Engineer: The target is Ribonuclease P protein component 4 from Candidatus Woesearchaeota.

Target sequence: MAKRFARRKERTQDIASERIVTLLSVAEAEKDMQLRDRYVSLALQVKQKYKVRVPTALRERYCKQCRTYLVPGVNCRVRLKQGKRTIACLTCRRFRRVPYSKRPAKVLKARRVR

Starting minibinder: GPVGLDDASPDDRADIRVQWYLLTQEEMREFEAERRRVAASGSPAQRAYFARKERFAELYERVERREASADEVREAARLAGRLLFEPVP

Computed backbone of the complex, before any changes:
Amino acid sequence: MAKRFARRKERTQDIASERIVTLLSVAEAEKDMQLRDRYVSLALQVKQKYKVRVPTALRERYCKQCRTYLVPGVNCRVRLKQGKRTIACLTCRRFRRVPYSKRPAKVLKARRVR
Amino acid sequence: GPVGLDDASPDDRADIRVQWYLLTQEEMREFEAERRRVAASGSPAQRAYFARKERFAELYERVERREASADEVREAARLAGRLLFEPVP
């Protein structure tokens, strides 16, 4: 009994995590700023509802405070100094530091058309 | 009269596009297997969930072909939001 409930919860959280990764990957490919920010907002809502964590590599792609997708040179600034990378949101001036070698998650495609 | 996806609000357009993308990541044989399993032994919640996926797919086809009404586009957006956030039963 307890194992079945634990498995169902894990499956639900796994699905939620897949949806978050998909939303952020669609946002990365999206050129329309309103749609791009909408995808980030949806991803954060899914994260909050199911209390799952966004993979660390993906967390640098958006501003948690502004709920916007971060585009270097447009709405954020990336600096490299002494083996550290900092990403600053130019809107709210919030920043975070990340190690150099983190590889961003790759996602997705919109090739399927039915 | 009939409308297309580009006539929808930006939020509705985003929600519908994402839900279609999520649905198409399911392989057709997985979708058909789910239909058979749910029909044979699905709980009421499982049947309702699968019916929402089927209705969304039907509406998307109409929207893509510009055969949907504005009300049907809004229904597709509503289903997209529900399917995105509800737990899979």

Analyst: All structures and outcomes here are model predictions, untested by experiment.

Engineer: The first trial is T24V. The binder's Thr24, in helix 1, only grazes the target's Arg114. What does valine do there?

Analyst: It brings a predicted gain and is carried forward. Val24 lies against Ala110, Arg111, Arg112 and Val113 in the target's tail. The binder's Gln25 gains a hydrogen bond to target Thr22 and contact with target Leu108, while the binder's Tyr21 leaves that threonine. Replacing a hydroxyl with a methyl probably suits the tail's nonpolar surfaces.

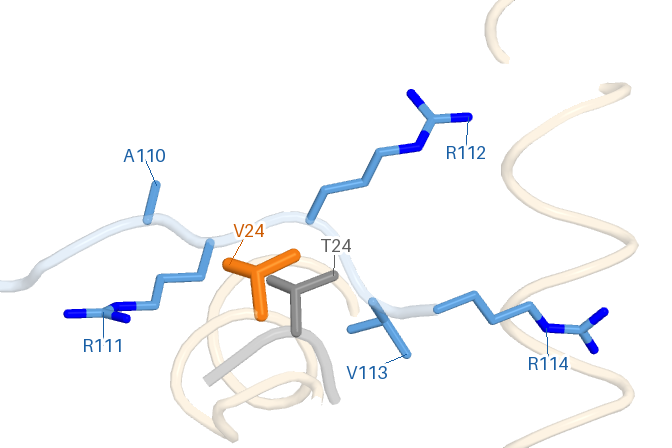
T24V beside target Ala110 to Arg114, with the old side chain gray, the new one orange and target residues blue. Dashes in these pictures mark polar contacts in a single prediction; the text follows the consensus of the predictions, so the two can differ.

Engineer: What about Y21M+L23W? In binder helix 1, Tyr21 rests on target Val26, and Leu23 on target Val113.

Analyst: The pair is predicted to bind far worse than the running best, and no reliable bound arrangement emerges. Losing a flat ring at position 21 or adding bulk at 23 could be responsible, but this trial cannot separate them.

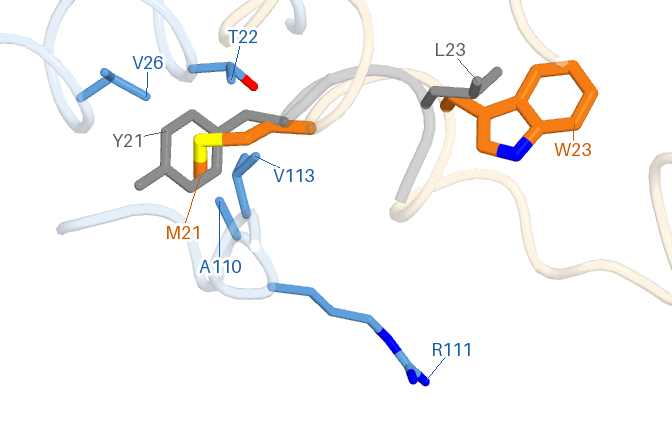
Y21M+L23W with target Thr22, Val26, Ala110, Arg111 and Val113.

Engineer: Next is D11E+E27F. The binder's Asp11, in helix 1, lies against target Arg38 and forms a salt bridge with it. Its loop residue Glu27 just brushes target Arg111.

Analyst: That is a large predicted loss, leaving the binder's placement uncertain. One mutation lengthens an acidic side chain and the other trades a charge for an aromatic ring. Neither can be blamed from this result alone.

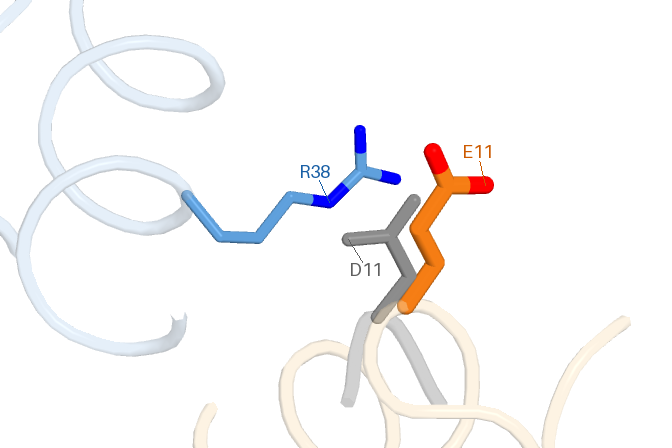
D11E beside target Arg38.

Engineer: The binder's Trp20, in helix 1, touches target Val113. How does W20F fare?

Analyst: The modelled interaction gets weaker. Phe20 has no lasting contact with the target, and the binder's Val24 loses target Ala110. The smaller ring may fall short of the tail that tryptophan reaches.

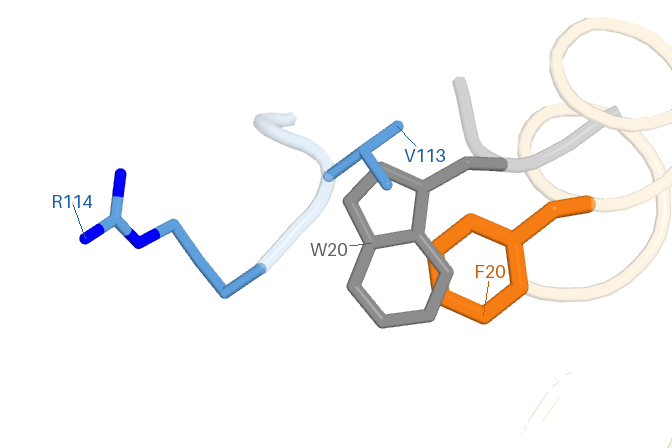
W20F with target Val113 and Arg114.

Engineer: And A57Y? Ala57 sits in binder helix 3 and makes no consistent contact with the target.

Analyst: It gives a poorer predicted binder. Tyr57 finds no steady partner either. The binder's Tyr21 regains target Thr22, but its Val24 loses target Ala110 and Arg111, and its Gln25 loses target Leu108. The added bulk seems to disturb the tail contacts indirectly.

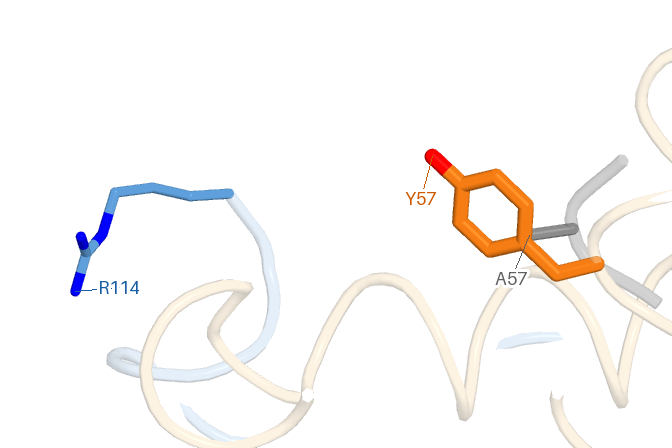
A57Y with target Arg114.

Engineer: Ala14, in binder helix 1, nestles among the target's Leu35, Arg38 and Tyr39. What happens with A14V?

Analyst: It is predicted to be severely damaging, and the complex cannot be modelled with confidence. Alanine probably fills a tight space, where a branched side chain would hold the helices apart.

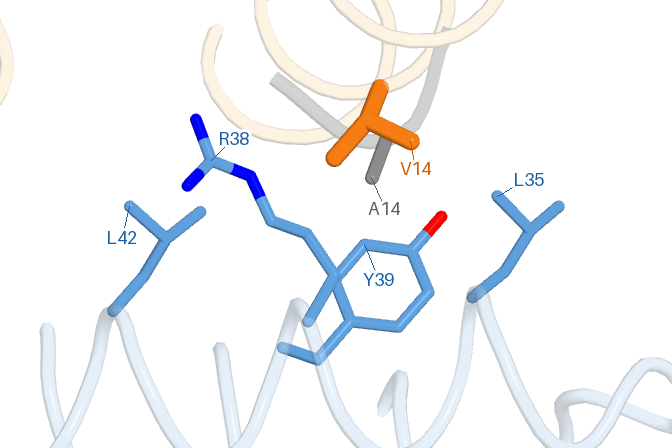
A14V among target Leu35, Arg38, Tyr39 and Leu42.

Engineer: How about L22A? The binder's Leu22, also in helix 1, leans on the target's Arg19 and Thr22.

Analyst: The predicted loss is large, with no dependable binding position. Leucine can cover the hydrocarbon parts of arginine and threonine, and alanine is likely too short to do so.

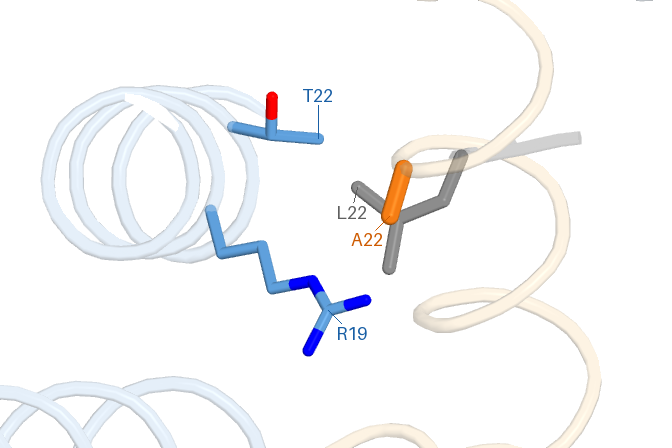
L22A beside target Arg19 and Thr22.

Engineer: L23N changes the neighboring binder residue, Leu23, which touches target Val113. What is the result?

Analyst: This design is predicted to bind much worse, and it has no clear placement. Asparagine is polar and a poorer helix former, so it may cost both packing and helix stability. Together with the earlier trial containing tryptophan here, this suggests leucine fits well, though that trial also changed position 21.

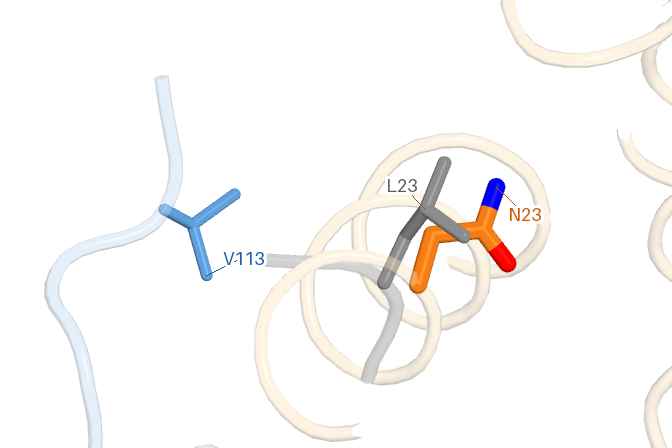
L23N beside target Val113.

Engineer: In binder helix 4, Phe85 contacts the target's Leu42, Gln45, Val46 and Lys49, with a backbone hydrogen bond to target Tyr50. What does F85H do?

Analyst: The modelled interaction gets far weaker, and no trustworthy arrangement remains. Histidine keeps a ring but adds polar nitrogens, which probably suit this largely nonpolar patch poorly.

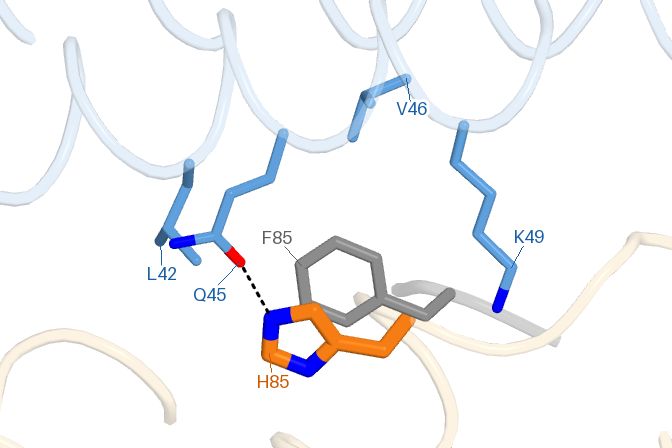
F85H with target Leu42, Gln45, Val46 and Lys49.

Engineer: Next comes R65F+L83F. Arg65, in binder helix 3, has no regular target contact. Leu83, in binder helix 4, hydrogen bonds through its backbone to target Arg19.

Analyst: Together they are predicted to be highly damaging, and the binder cannot be placed reliably. Neither original side chain packs against the target, so the new rings may upset the binder's own fold. Their separate effects are unresolved here.

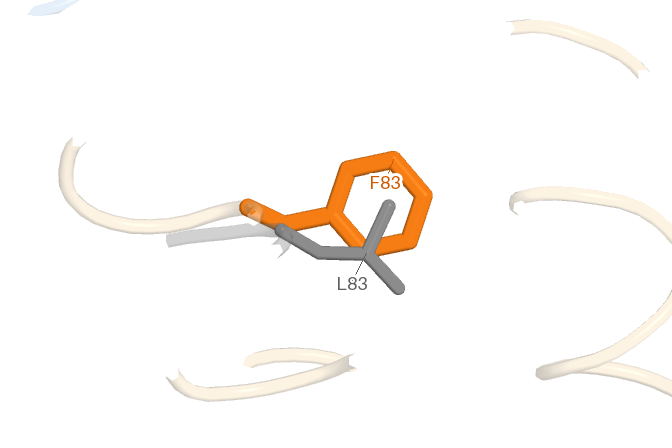
L83F, with no target residue near enough to draw.

Engineer: The running best still carries only T24V. What about P87I, in the binder's end loop, where Pro87 lightly touches target Tyr50?

Analyst: It is predicted to be advantageous and joins the running best. Ile87 fits against the target's Thr12, Ile15, Ala16, Arg19 and Tyr50, with a backbone hydrogen bond to that tyrosine. The binder's Pro89 picks up target Arg11, although its Val88 leaves target Ile15 and its Gln25 loses the bond to target Thr22. Isoleucine probably fills a hydrophobic groove, and it also supplies the backbone NH that proline lacks.

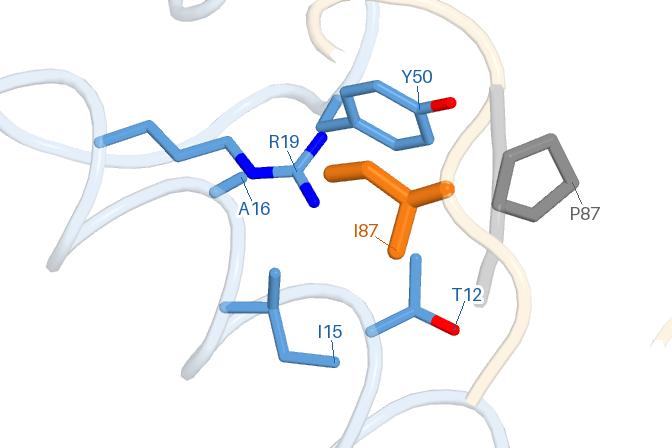
P87I among target Thr12, Ile15, Ala16, Arg19 and Tyr50.

Engineer: What does L83F do by itself, given the backbone bond from the binder's Leu83 to target Arg19?

Analyst: It makes a far poorer predicted binder. That bond survives, but target Arg19 loses its hydrogen bond with binder Tyr49 and its packing with binder Leu84. The binder's Pro10 also leaves target Gln34. The ring may shift how the binder's helices sit, which would let a side chain matter without touching the target.

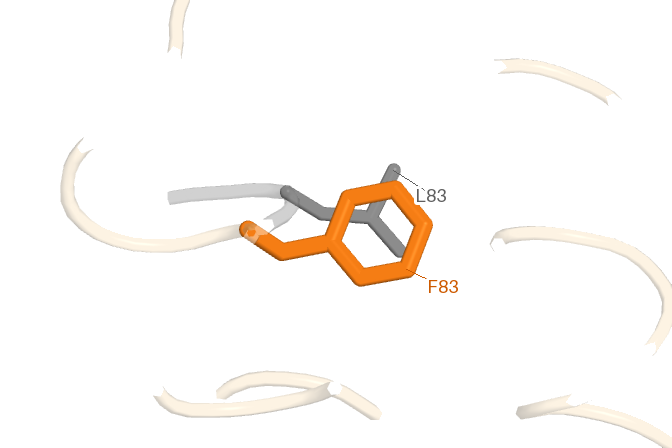
L83F, with no target residue within drawing range.

Engineer: Now F85L. The binder's Phe85 currently lies on target Leu42, Gln45 and Val46, with backbone hydrogen bonds to target Lys49 and Tyr50.

Analyst: The leucine version is predicted to bind better and becomes the running best. Leu85 keeps the backbone bonds but packs only against target Gln45. The binder's Ala14 gains contact with target Leu35 and a backbone bond to target Tyr39. Meanwhile, binder Leu84 stops packing against target Arg19 and Leu42, and binder Tyr49 loses its bond to that arginine. Local contacts do not explain the gain; perhaps a smaller, still hydrophobic residue lets helix 1 settle closer.

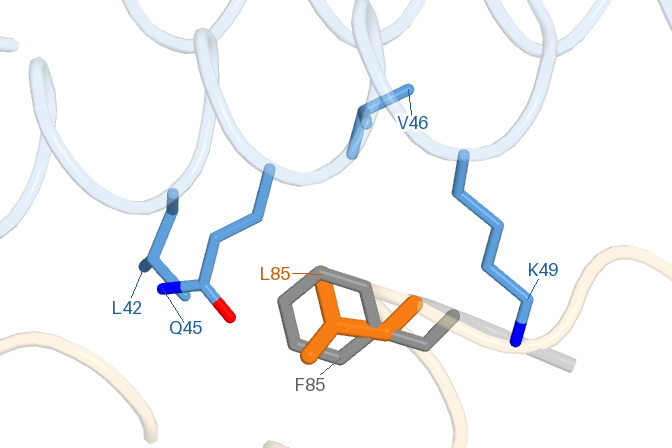
F85L with target Leu42, Gln45, Val46 and Lys49.

Engineer: Asp15, in binder helix 1, forms a salt bridge with target Arg38. How does D15W turn out?

Analyst: A large predicted loss follows. Trp15 reaches target Leu42, but the salt bridge disappears, as does the backbone bond from binder Ala14 to target Tyr39. The new packing apparently cannot replace the charge pair.

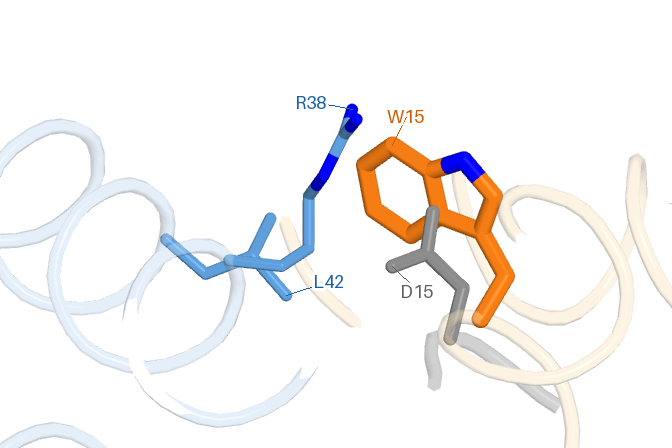
D15W beside target Arg38 and Leu42.

Engineer: What about Y49N+G81Y? Tyr49, in binder helix 3, now only skims target Arg19, and Gly81, in binder helix 4, has no stable target contact.

Analyst: The modelled interaction gets stronger, so both are kept. Asn49 makes no persistent contact, while Tyr81 rests on target Leu42 and hydrogen bonds to target Gln45. The binder's Leu85 also gains target Val46. Tyrosine plausibly suits this spot by offering both a nonpolar ring and a hydroxyl, but neither mutation appears alone, so the credit belongs to the pair.

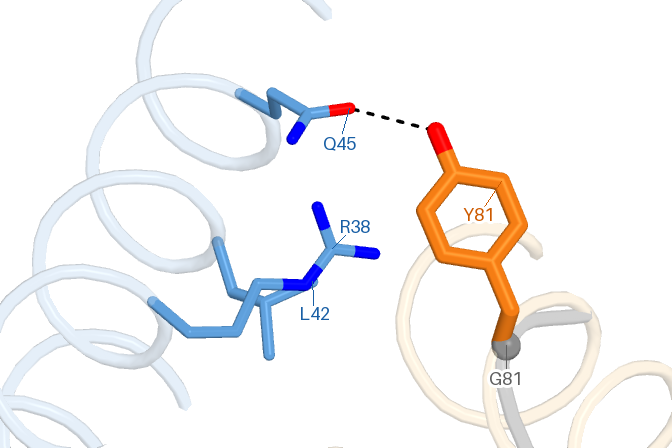
G81Y with target Arg38, Leu42 and Gln45.

Engineer: D15M puts a flexible side chain in place of the binder's Asp15, which still pairs with target Arg38. What happens?

Analyst: It is predicted to bind far worse. Like tryptophan, Met15 touches target Leu42 and gives up the salt bridge. Binder Ala14 again loses its bond to target Tyr39, and binder Pro10 loses target Gln34. Similar results from such different shapes point to a need for the short, charged aspartate.

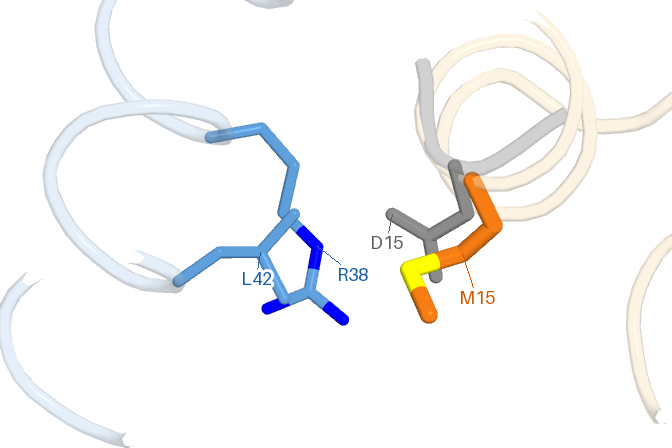
D15M beside target Arg38 and Leu42.

Engineer: The binder's Tyr21 now sits against target Thr22 and Val26. And with Y21F?

Analyst: Predicted binding is about the same, and the running best keeps tyrosine. Phe21 touches the same residues, suggesting that the ring does the work and the hydroxyl adds little.

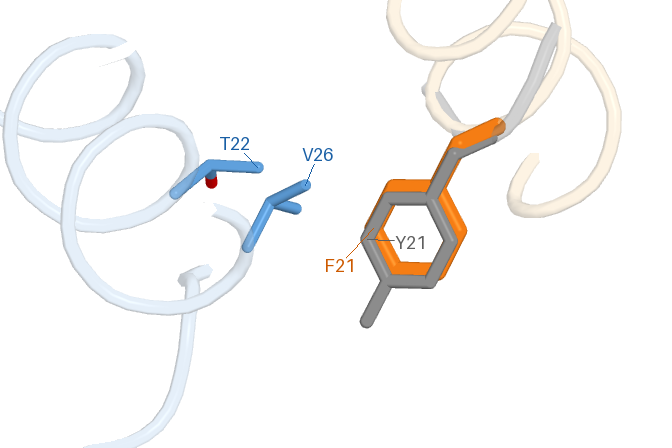
Y21F with target Thr22 and Val26.

Engineer: What about D11E alone? The binder's Asp11 still has both packing and a salt bridge with target Arg38.

Analyst: It is predicted to be tolerated, with no clear change, so aspartate stays. Glu11 touches the arginine without the salt bridge, which therefore seems less important than the one from position 15. This also casts suspicion on E27F in the earlier pair, although the surrounding design has since changed.

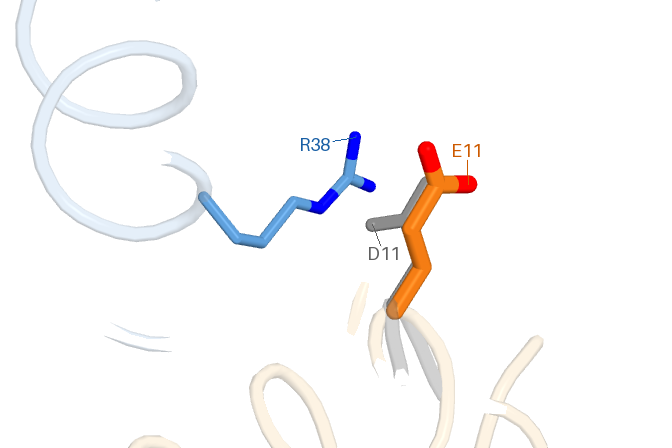
D11E with target Arg38.

Engineer: Which design is the overall best?

Analyst: The one carrying T24V+Y49N+G81Y+F85L+P87I. It is predicted to bind far better than the start, with a confidently modelled interface.

Its sequence: GPVGLDDASPDDRADIRVQWYLLVQEEMREFEAERRRVAASGSPAQRANFARKERFAELYERVERREASADEVREAARLAYRLLLEIVP

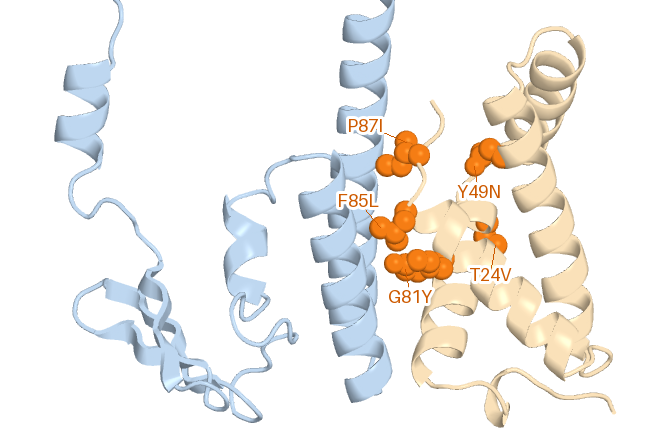
The whole final complex, with the target pale blue, the binder pale orange and side chains that differ from the start as orange spheres.

Engineer: So what does this target want from a binder?

Analyst: Along binder helix 1, the predictions favor a small Ala14 against target Leu35, Arg38 and Tyr39, and an acidic Asp15 paired with that arginine. Position 11 accepts either acid, and binder Arg17 forms a salt bridge with target Glu30. The binder's Val18, Leu22 and an aromatic ring at 21 cover the target's Thr22, Leu23 and Val26.

In binder helix 4 and the following loop, they favor leucine at 85 and isoleucine at 87, with backbone hydrogen bonds from this stretch to target Arg19, Lys49 and Tyr50. Binder Tyr81, introduced together with Asn49, extends the interface over target Leu42 and Gln45. The binder's Trp20, Leu23 and Val24 are also preferred, though their early contacts with the target's tail are absent from the final interface.

The predictions argue against valine at binder position 14, hydrophobic replacements at 15, trimming 22 to alanine, and polar residues at 23 or 85. They also disfavor aromatic bulk at 57 or 83, even though neither side chain packs against the target.